The starting design was a 74-residue minibinder that laid two helices against its target, an Imm-5-like domain-containing protein from Spirochaetia.

Target sequence: MDHHRQLMSWALAMTEHLIPYLSTSVDSLLLEALEIGKQWGEGSVGTGEAMGMSRSVHKHAQSVADPAYKLFCRAVGQAVATAHMADHSMGPVYYGRKLVTLLGMDADKELAWQLATLHELCPSLADGVVEALSEKGII

Starting binder sequence: MSARRRLSRTPLMRRYSRRLFWAFIYHDEFDDRNGGTAATARLSDVVDRMSRAHYRGDFRRFNRLLRRHRRYFQ

The two are predicted to dock like this:
């Protein structure tokens, strides 16, 4: 089982978990980006293509006015960028917690969900990832 | 050896990955304060160049970009 691909699955799950909180539907660029991340995890899309899509999402976020949707765009970009390097899988932890906080929701409850999902999707990696999150100051 | 260590093969590679991760975060914080200005667009290009340099293992170029624009990457 490929640990890098498990981290992509986790990053995408955390990002998709935010969708019900949004006041608008997810635009086609972001839906395509999430699909590219999934296809990279399946081996049908290369790292260069995923990195290119992540860059497009990063630029798209600059033009987004709604603060919650802007944070969601950034979570999507970080999730897909996991194809480049595993550390990007932690971006949705950072942005997801900021998003729920902005909306007046419980960030500790979101973190608990994110970590439970980490243990489910990446059981052998989970303790090491929690340590890395702490070392980065994200948690 | 963990998958994290396998993906970041050396202590130096782990440091570069951490710096790139935070470069994206710092760009986003700059954009929040300044909006879609020309300065935000230039910083976005810098971060993209750092990402490409990181992917190629060109850490001399990565470091030059970081040093030249370090006011954005505190």
């Amino acid at each position: 089982m490929d640990h890098h691909r498990q981290l992509m699955s986790w990053a995408l799950a955390m990002t998709e978990h935010l969708i019900p909180y949004l006041s608008t539907s997810v635009d086609s660029l972001l839906l395509e980006a999430l699909e590219i991340g999934k296809q990279w995890g399946e081996g049908s899309v290369g790292t260069g293509e995923a990195m290119g899509m992540s860059r497009s999402v990063h630029k798209h976020a600059q033009s987004v006015a709604d603060p919650a949707y802007k944070l969601f765009c950034r979570a999507v970009g970080q999730a897909v960028a996991t194809a480049h390097m595993a550390d990007h899988s932690m971006g949705p932890v950072y942005y997801g917690r900021k998003l729920v906080t902005l909306l007046g929701m419980d960030a500790d409850k979101e973190l608990a969900w994110q970590l439970a999902t980490l243990h489910e999707l990446c059981p052998s990696l989970a303790d090491g990832v929690v340590e890395a999150l702490s070392e980065k100051g994200i948690i | 050896m963990s998958a994290r260590r396998r993906l970041s093969r050396t202590p130096l590679m782990r440091r570069y990955s951490r710096r790139l991760f935070w470069a994206f975060i710092y760009h986003d914080e700059f954009d929040d304060r300044n909006g879609g200005t020309a300065a935000t667009a230039r910083l976005s290009d810098v971060v993209d160049r750092m990402s490409r340099a990181h992917y190629r293992g060109d850490f001399r170029r990565f470091n030059r970009l970081l040093r030249r624009h370090r006011r954005y990457f505190q």

All structures and binding effects described here were predicted by computation, and none was measured in a laboratory.

The binder's first helix supplied most of the interface. Its Phe21 sat against target Asp87, Met90, Gly91, Lys136 and Ile138, its Ile25 met two target tyrosines, and its acidic Asp28, Asp31 and Asp32 gathered around target Arg74. The second helix ran past target Gln62, Arg55 and His84. Each candidate was built on the best design so far, the incumbent, and compared with it.

## Candidate 1

The first substitution examined was serine 17 to aspartate, and predicted binding was greatly diminished. The serine, on the first helix, had only grazed target Met85 and Asp87. The variant could not be placed reliably on the target, perhaps because it brought a negative charge too near Asp87.

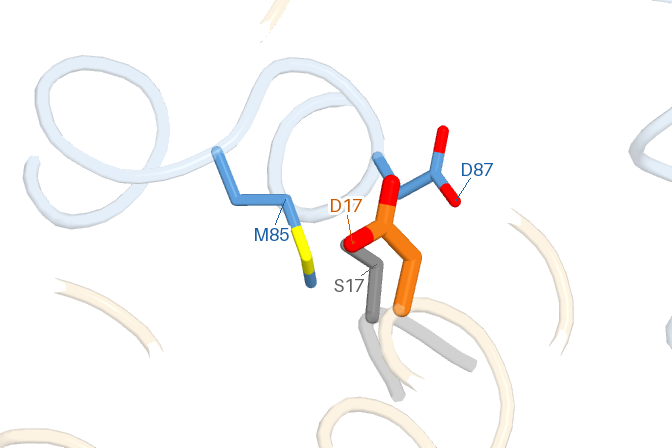
Serine 17 to aspartate beside target Met85 and Asp87, with the old side chain gray, the new one orange and target residues blue. In every panel, a dashed line is a polar contact in that particular model; the text counts only contacts that most of the models share.

## Candidate 2

Changing isoleucine 25 to methionine gave a large loss of predicted affinity. Ile25 had rested against target Tyr94 and Tyr95, and no dependable binding arrangement emerged with methionine. A compact, branched side chain may have fitted those rings better than a long, flexible one.

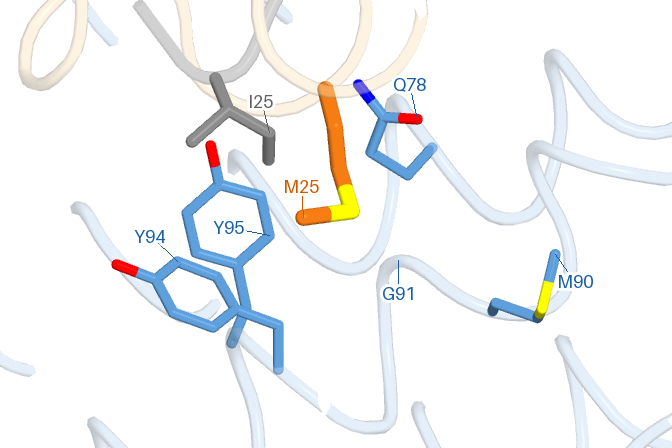
Isoleucine 25 to methionine, near target Tyr94 and Tyr95.

## Candidate 3

Following histidine 27 to phenylalanine, serine 51 to tyrosine and tyrosine 55 to histidine, the modelled complex showed impaired binding. Phe27 still touched target His58 and Gln62 but could not hydrogen-bond to them. On the second helix, Tyr51 traded a hydrogen bond to target His84 for broader packing, while His55 bonded to His84 and lost target Thr47. No single substitution could be blamed.

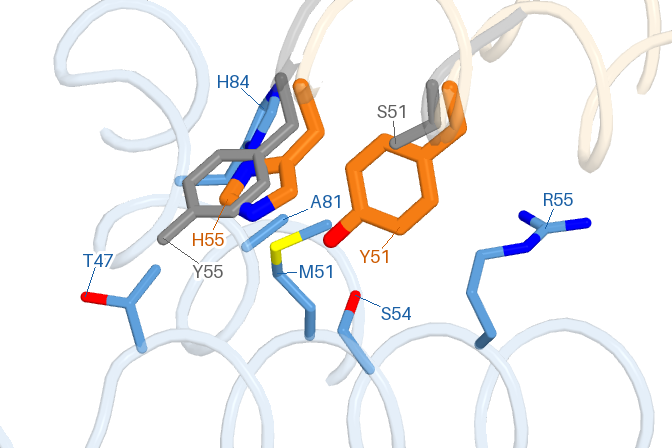
Serine 51 to tyrosine and tyrosine 55 to histidine, with target Thr47, Met51, Arg55 and His84.

## Candidate 4

Here phenylalanine 21 to tryptophan, aspartate 48 to serine and tyrosine 55 to glutamate were examined together. Predicted binding fell sharply, and the binder's placement became uncertain. The substitutions enlarged a well-surrounded ring, removed the charge paired with target Arg55, and took an aromatic group away from target Thr47, Met51 and His84. Any of these could have contributed.

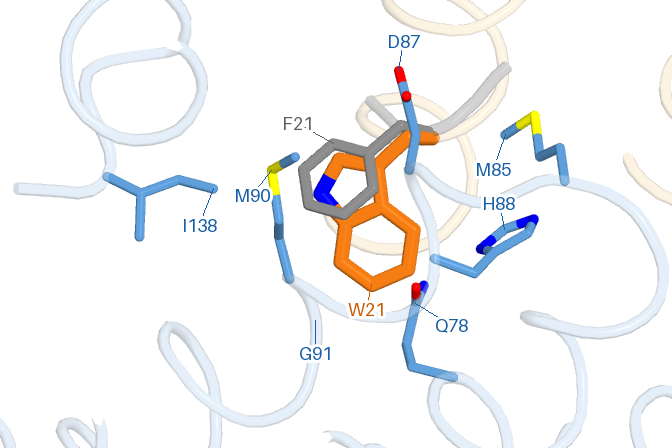
Phenylalanine 21 to tryptophan, overlaid on the earlier design's pose, among target Asp87, Met90, Gly91 and Ile138.

## Candidate 5

The serine 51 to lysine variant suffered a large loss of predicted affinity. Ser51 had hydrogen-bonded to target His84. With no trustworthy structure for the variant, the cause remained a guess: lysine may have broken that bond while adding positive charge near target Arg55.

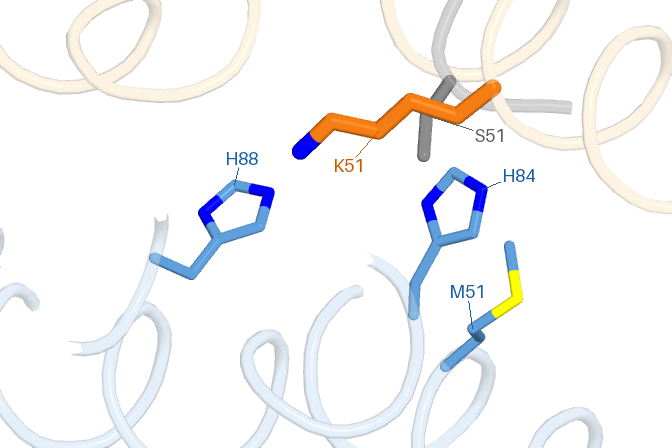
Serine 51 to lysine, beside target Met51, His84 and His88.

## Candidate 6

After phenylalanine 21 to isoleucine, computed binding was severely impaired, and no convincing complex was found. This substitution isolated position 21 and suggested that being hydrophobic was not enough there. The surface around target Met90 and Gly91 probably suited the reach and flat face of a phenyl ring.

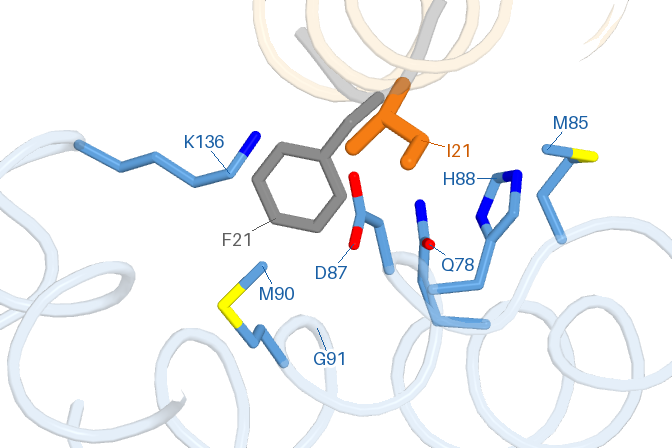
Phenylalanine 21 to isoleucine, with target Asp87, Met90, Gly91 and Lys136.

## Candidate 7

Arginine 4 to tyrosine was examined next, and predicted binding was greatly enhanced. In the binder's N-terminal loop, Arg4 had found no lasting partner. Tyr4 nestled among target Leu7, Ala86, Met90, Gly128, Val129 and Ala132, and hydrogen-bonded to the Asp87 side chain and the backbone of Ala86 and Asp87. This largely nonpolar pocket presumably suited a ring better than a charge. Binder Arg5 also gained a salt bridge to target Glu135. The candidate replaced the starting design as the incumbent.

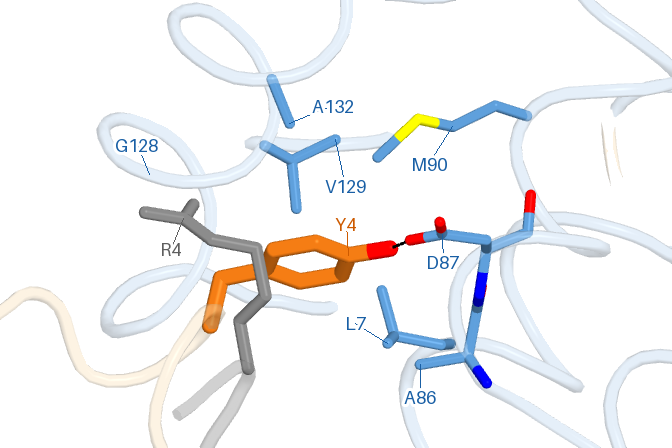
Arginine 4 to tyrosine, among target Leu7, Asp87, Met90, Val129 and Ala132.

## Candidate 8

Combining alanine 3 to serine, serine 17 to asparagine and arginine 18 to aspartate gave a gain in predicted affinity. Ser3 hydrogen-bonded to the backbone of target Ser124, and Asn17 settled against target Met85. Asp18 exchanged arginine's bond to the backbone of target Glu135 for a salt bridge with Lys136, though it lay near the target's like-charged Asp87. Binder Trp22 also reached target Ile138. All three substitutions passed into the new incumbent, their individual contributions unresolved.

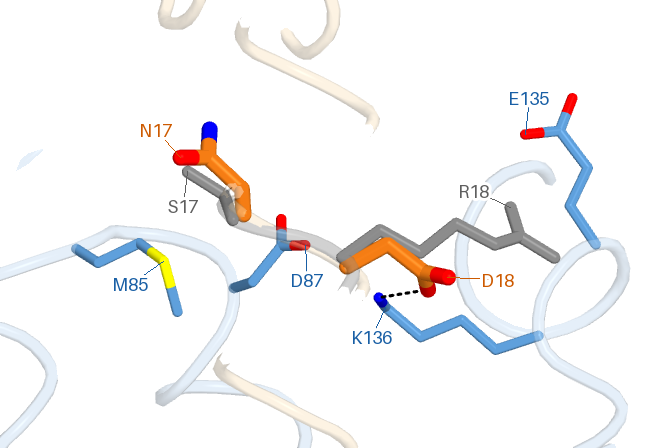
Arginine 18 to aspartate and serine 17 to asparagine, with target Met85, Asp87, Glu135 and Lys136.

## Candidate 9

Following the reversal of serine 3 to alanine, modelled binding was essentially unchanged. The hydrogen bond to target Ser124 gave way to light contact, so the preceding gain probably came from position 17, position 18 or both. The incumbent kept Ser3.

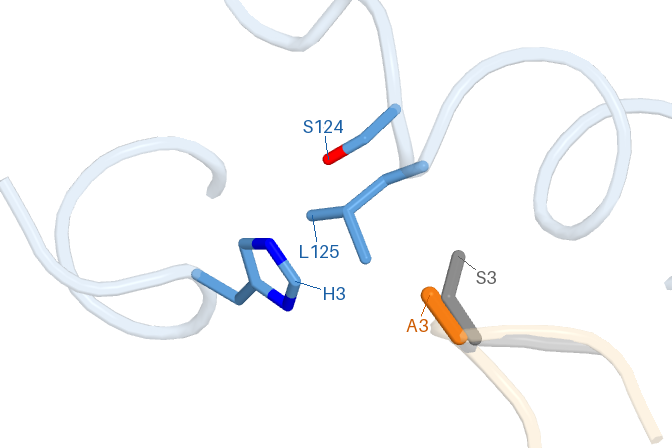
Serine 3 to alanine, near target His3, Ser124 and Leu125.

## Candidate 10

This candidate carried serine 2 to lysine, which greatly diminished predicted binding. Ser2 had brushed target Gly128 and Glu131, and Lys2 merely brushed Ser124 instead. Farther away, binder His27 lost its packing against target Gln62, and binder Asp28 its backbone hydrogen bond with target Arg74. These small shifts did not readily explain so large a drop.

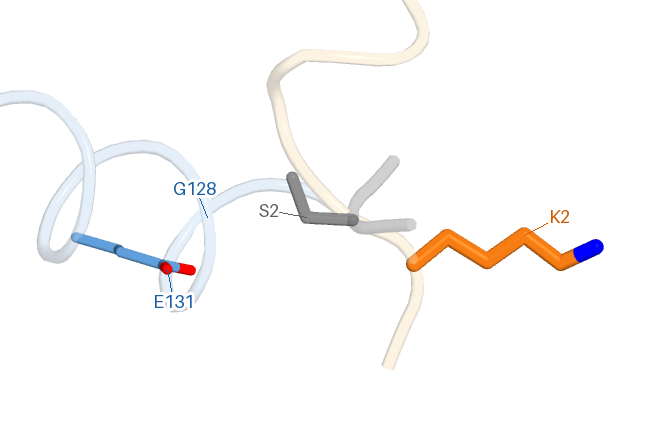
Serine 2 to lysine, beside target Gly128 and Glu131.

## Candidate 11

The variant with aspartate 18 to histidine, aspartate 28 to tryptophan and tyrosine 55 to glutamine lost much predicted affinity. His18 held target Lys136 by a hydrogen bond and packing in place of a salt bridge. Trp28 lay against target His58 and Arg74, without aspartate's salt bridge to Arg74 or hydrogen bond to Tyr95. Gln55 retained only target His84. Giving up two charge pairs was a plausible cost, though inseparable from the reduced packing at position 55.

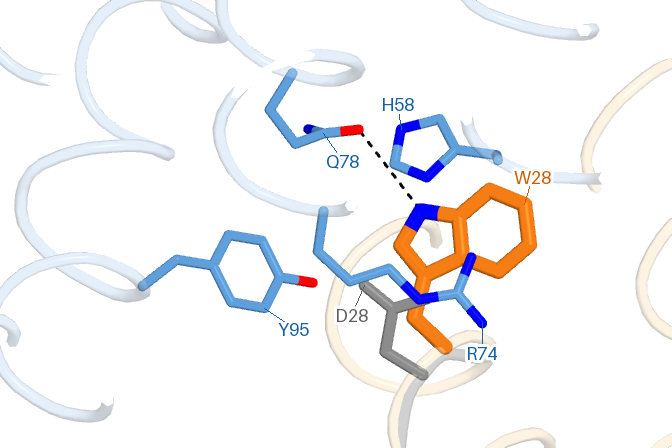
Aspartate 28 to tryptophan, with target His58, Arg74, Gln78 and Tyr95.

## Candidate 12

After tryptophan 22 to glutamine, the complex showed about the same computed binding. Trp22 had leaned on target Lys136 and Ile138, whereas Gln22 scarcely reached Lys136. Either that packing mattered little, or new contacts compensated: binder Phe21 met target His88, and binder Asp32 paired with target Lys98. The incumbent retained tryptophan.

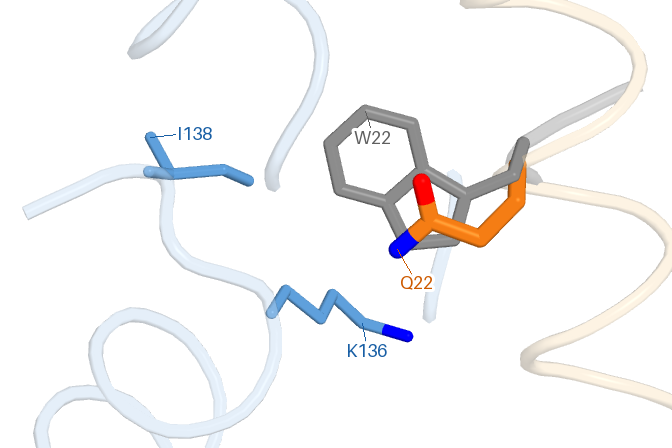
Tryptophan 22 to glutamine, beside target Lys136 and Ile138.

## Candidate 13

Tyrosine 4 to leucine, aspartate 28 to asparagine and serine 51 to aspartate were examined as a set, and predicted binding was diminished. Of the pocket that tyrosine had filled, Leu4 touched only target Val129. Asn28 hydrogen-bonded to target Arg74 and Tyr95 but lacked the charge for a salt bridge. Asp51 kept the bond to target His84 and added a salt bridge to Arg55, apparently too little to offset the losses.

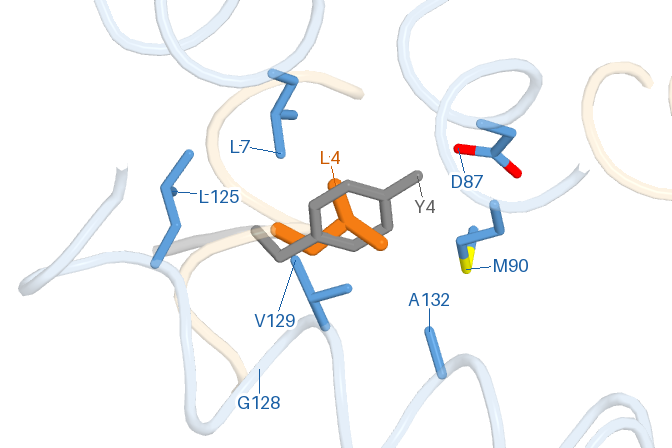
Tyrosine 4 to leucine, among target Leu7, Met90, Val129 and Ala132.

## Candidate 14

Together, isoleucine 25 to tryptophan, glutamate 29 to leucine and aspartate 31 to tyrosine produced a steep loss of predicted affinity. Trp25 kept target Tyr94 but exchanged Tyr95 for Ile138, and Leu29 lost glutamate's hydrogen bond to Tyr94. Tyr31 hydrogen-bonded to target Lys70 and the Gln62 backbone, giving up salt bridges to Lys70 and Arg74. Binder Phe21 also came away from target Met90 and Gly91, possibly displaced by the bulky tryptophan one helical turn along.

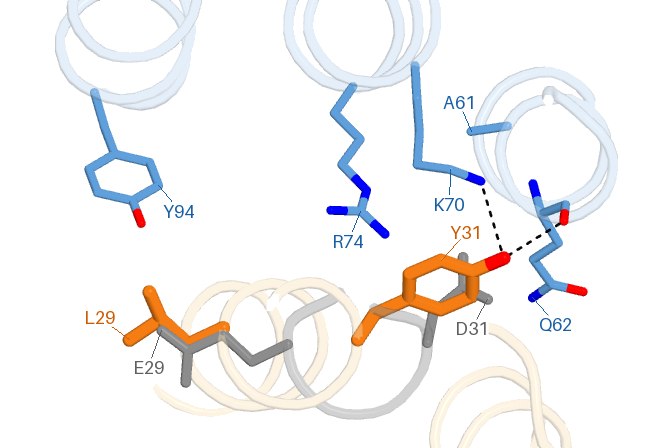
Aspartate 31 to tyrosine and glutamate 29 to leucine, with target Gln62, Lys70, Arg74 and Tyr94.

## Candidate 15

Following leucine 20 to alanine, phenylalanine 24 to valine and histidine 27 to glutamate, modelled binding was severely impaired. Ala20 no longer reached target Met85, Val24 kept target Gln78 but lost His58 and His88, and Glu27 let go of target Gln62. Binder Asp31 lost its salt bridges as well, suggesting that altering three successive turns had loosened the seating of the first helix.

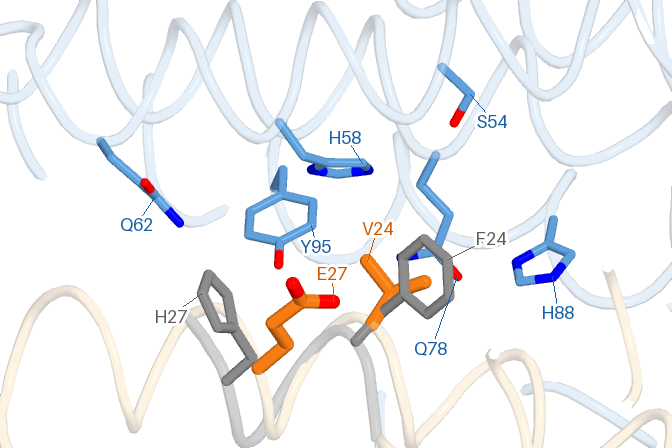
Phenylalanine 24 to valine and histidine 27 to glutamate, near target His58, Gln62, Gln78 and His88.

## Candidate 16

Here the substitution was aspartate 32 to alanine, and predicted binding was largely unaffected. A salt bridge to target Arg74 disappeared, as did the contact between binder Thr40 and target Gln62. Binder Asp28 and Asp31 already engaged that arginine, which probably made another acid dispensable. The incumbent stood.

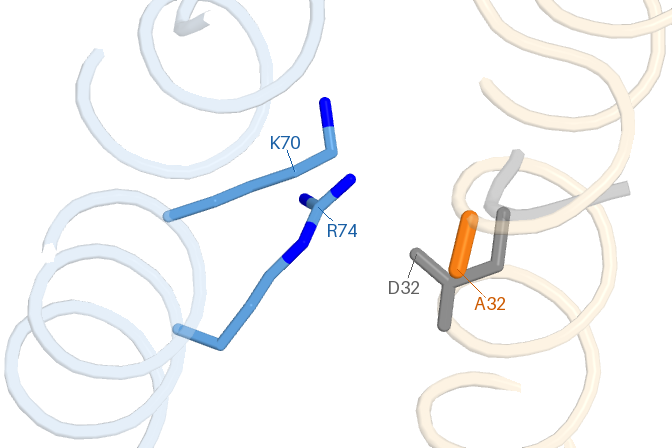
Aspartate 32 to alanine, beside target Lys70 and Arg74.

## Candidate 17

The tyrosine 4 to phenylalanine variant roughly matched the incumbent in predicted affinity, without replacing it. Phe4 lost the hydrogen bonds to target Asp87 but still lay against Leu7, Met90, Gly128, Val129 and Ala132 in the target's pocket. Because the two side chains differ only by a hydroxyl, the ring appeared to supply most of the benefit.

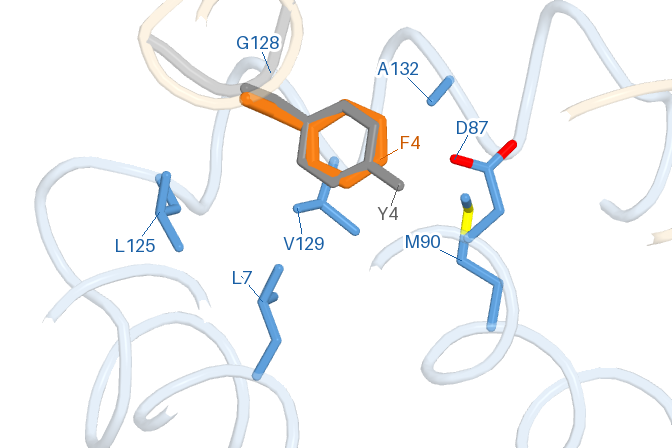
Tyrosine 4 to phenylalanine, among target Leu7, Asp87, Met90, Val129 and Ala132.

## Candidate 18

After aspartate 32 to threonine, computed binding stayed about level, and the incumbent was retained. Thr32 offered target Arg74 a hydrogen bond in place of the salt bridge. As with alanine, the result suggested that this position did not need a charge.

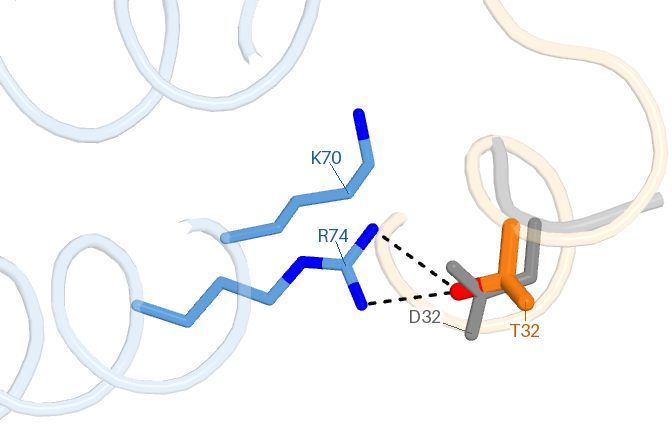
Aspartate 32 to threonine, near target Lys70 and Arg74.

## Candidate 19

Phenylalanine 24 to threonine, aspartate 31 to tryptophan and serine 44 to aspartate were examined together, leaving predicted binding much the same. Thr24 lost target His58 but hydrogen-bonded to Gln78, and Trp31 kept target Gln62 while forfeiting aspartate's salt bridges. Binder His27 also left Gln62. On the second helix, Asp44 added salt bridges to target Arg55 and Lys59 and a hydrogen bond to His58. Gains and losses may have cancelled, and none of the substitutions was carried forward.

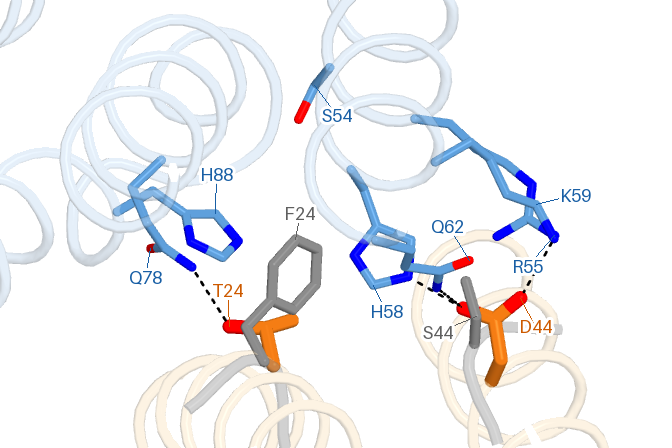
Serine 44 to aspartate and phenylalanine 24 to threonine, with target Arg55, His58, Lys59, Gln62, Gln78 and His88.

## The best design and what the target favored

The best design overall was candidate 8, with far stronger predicted binding than the start. It carried alanine 3 to serine, arginine 4 to tyrosine, serine 17 to asparagine and arginine 18 to aspartate.

Final binder sequence: MSSYRRLSRTPLMRRYNDRLFWAFIYHDEFDDRNGGTAATARLSDVVDRMSRAHYRGDFRRFNRLLRRHRRYFQ

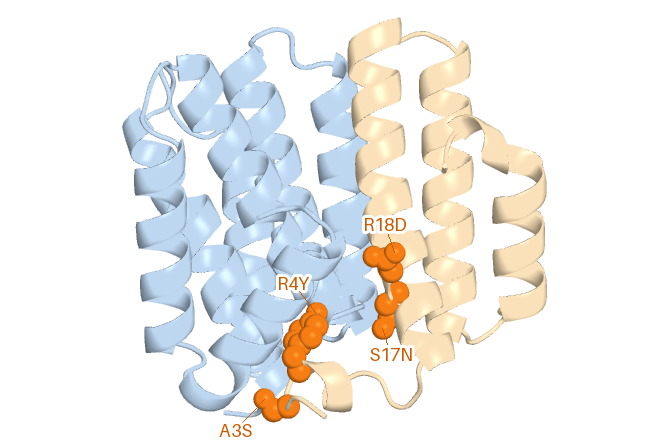
The whole final complex, with the target pale blue, the binder pale orange and side chains that differ from the start as orange spheres.

The predictions most clearly favored three hydrophobic anchors on the binder: tyrosine or phenylalanine at position 4 for the pocket around target Met90 and Val129, phenylalanine at 21 over target Met90 and Gly91, and isoleucine at 25 against target Tyr94 and Tyr95. They also favored binder Asn17 and Asp18 as a pair, facing target Met85 and Lys136.

Less directly, since the evidence came from combined substitutions, they supported keeping binder Asp28 against target Arg74, His27 against target Gln62, and the packing of binder Leu20 and Tyr55. Binder positions 3, 22 and 32 tolerated the replacements tried, while 24 and 31 accepted change in one combination that included Asp44.

The predictions disfavored lysine at binder positions 2 and 51, aspartate at 17, isoleucine at 21 and methionine at 25. At the anchors, shape seemed to matter as well as hydrophobicity, whereas several individual hydrogen bonds and a salt bridge could be given up at little predicted cost.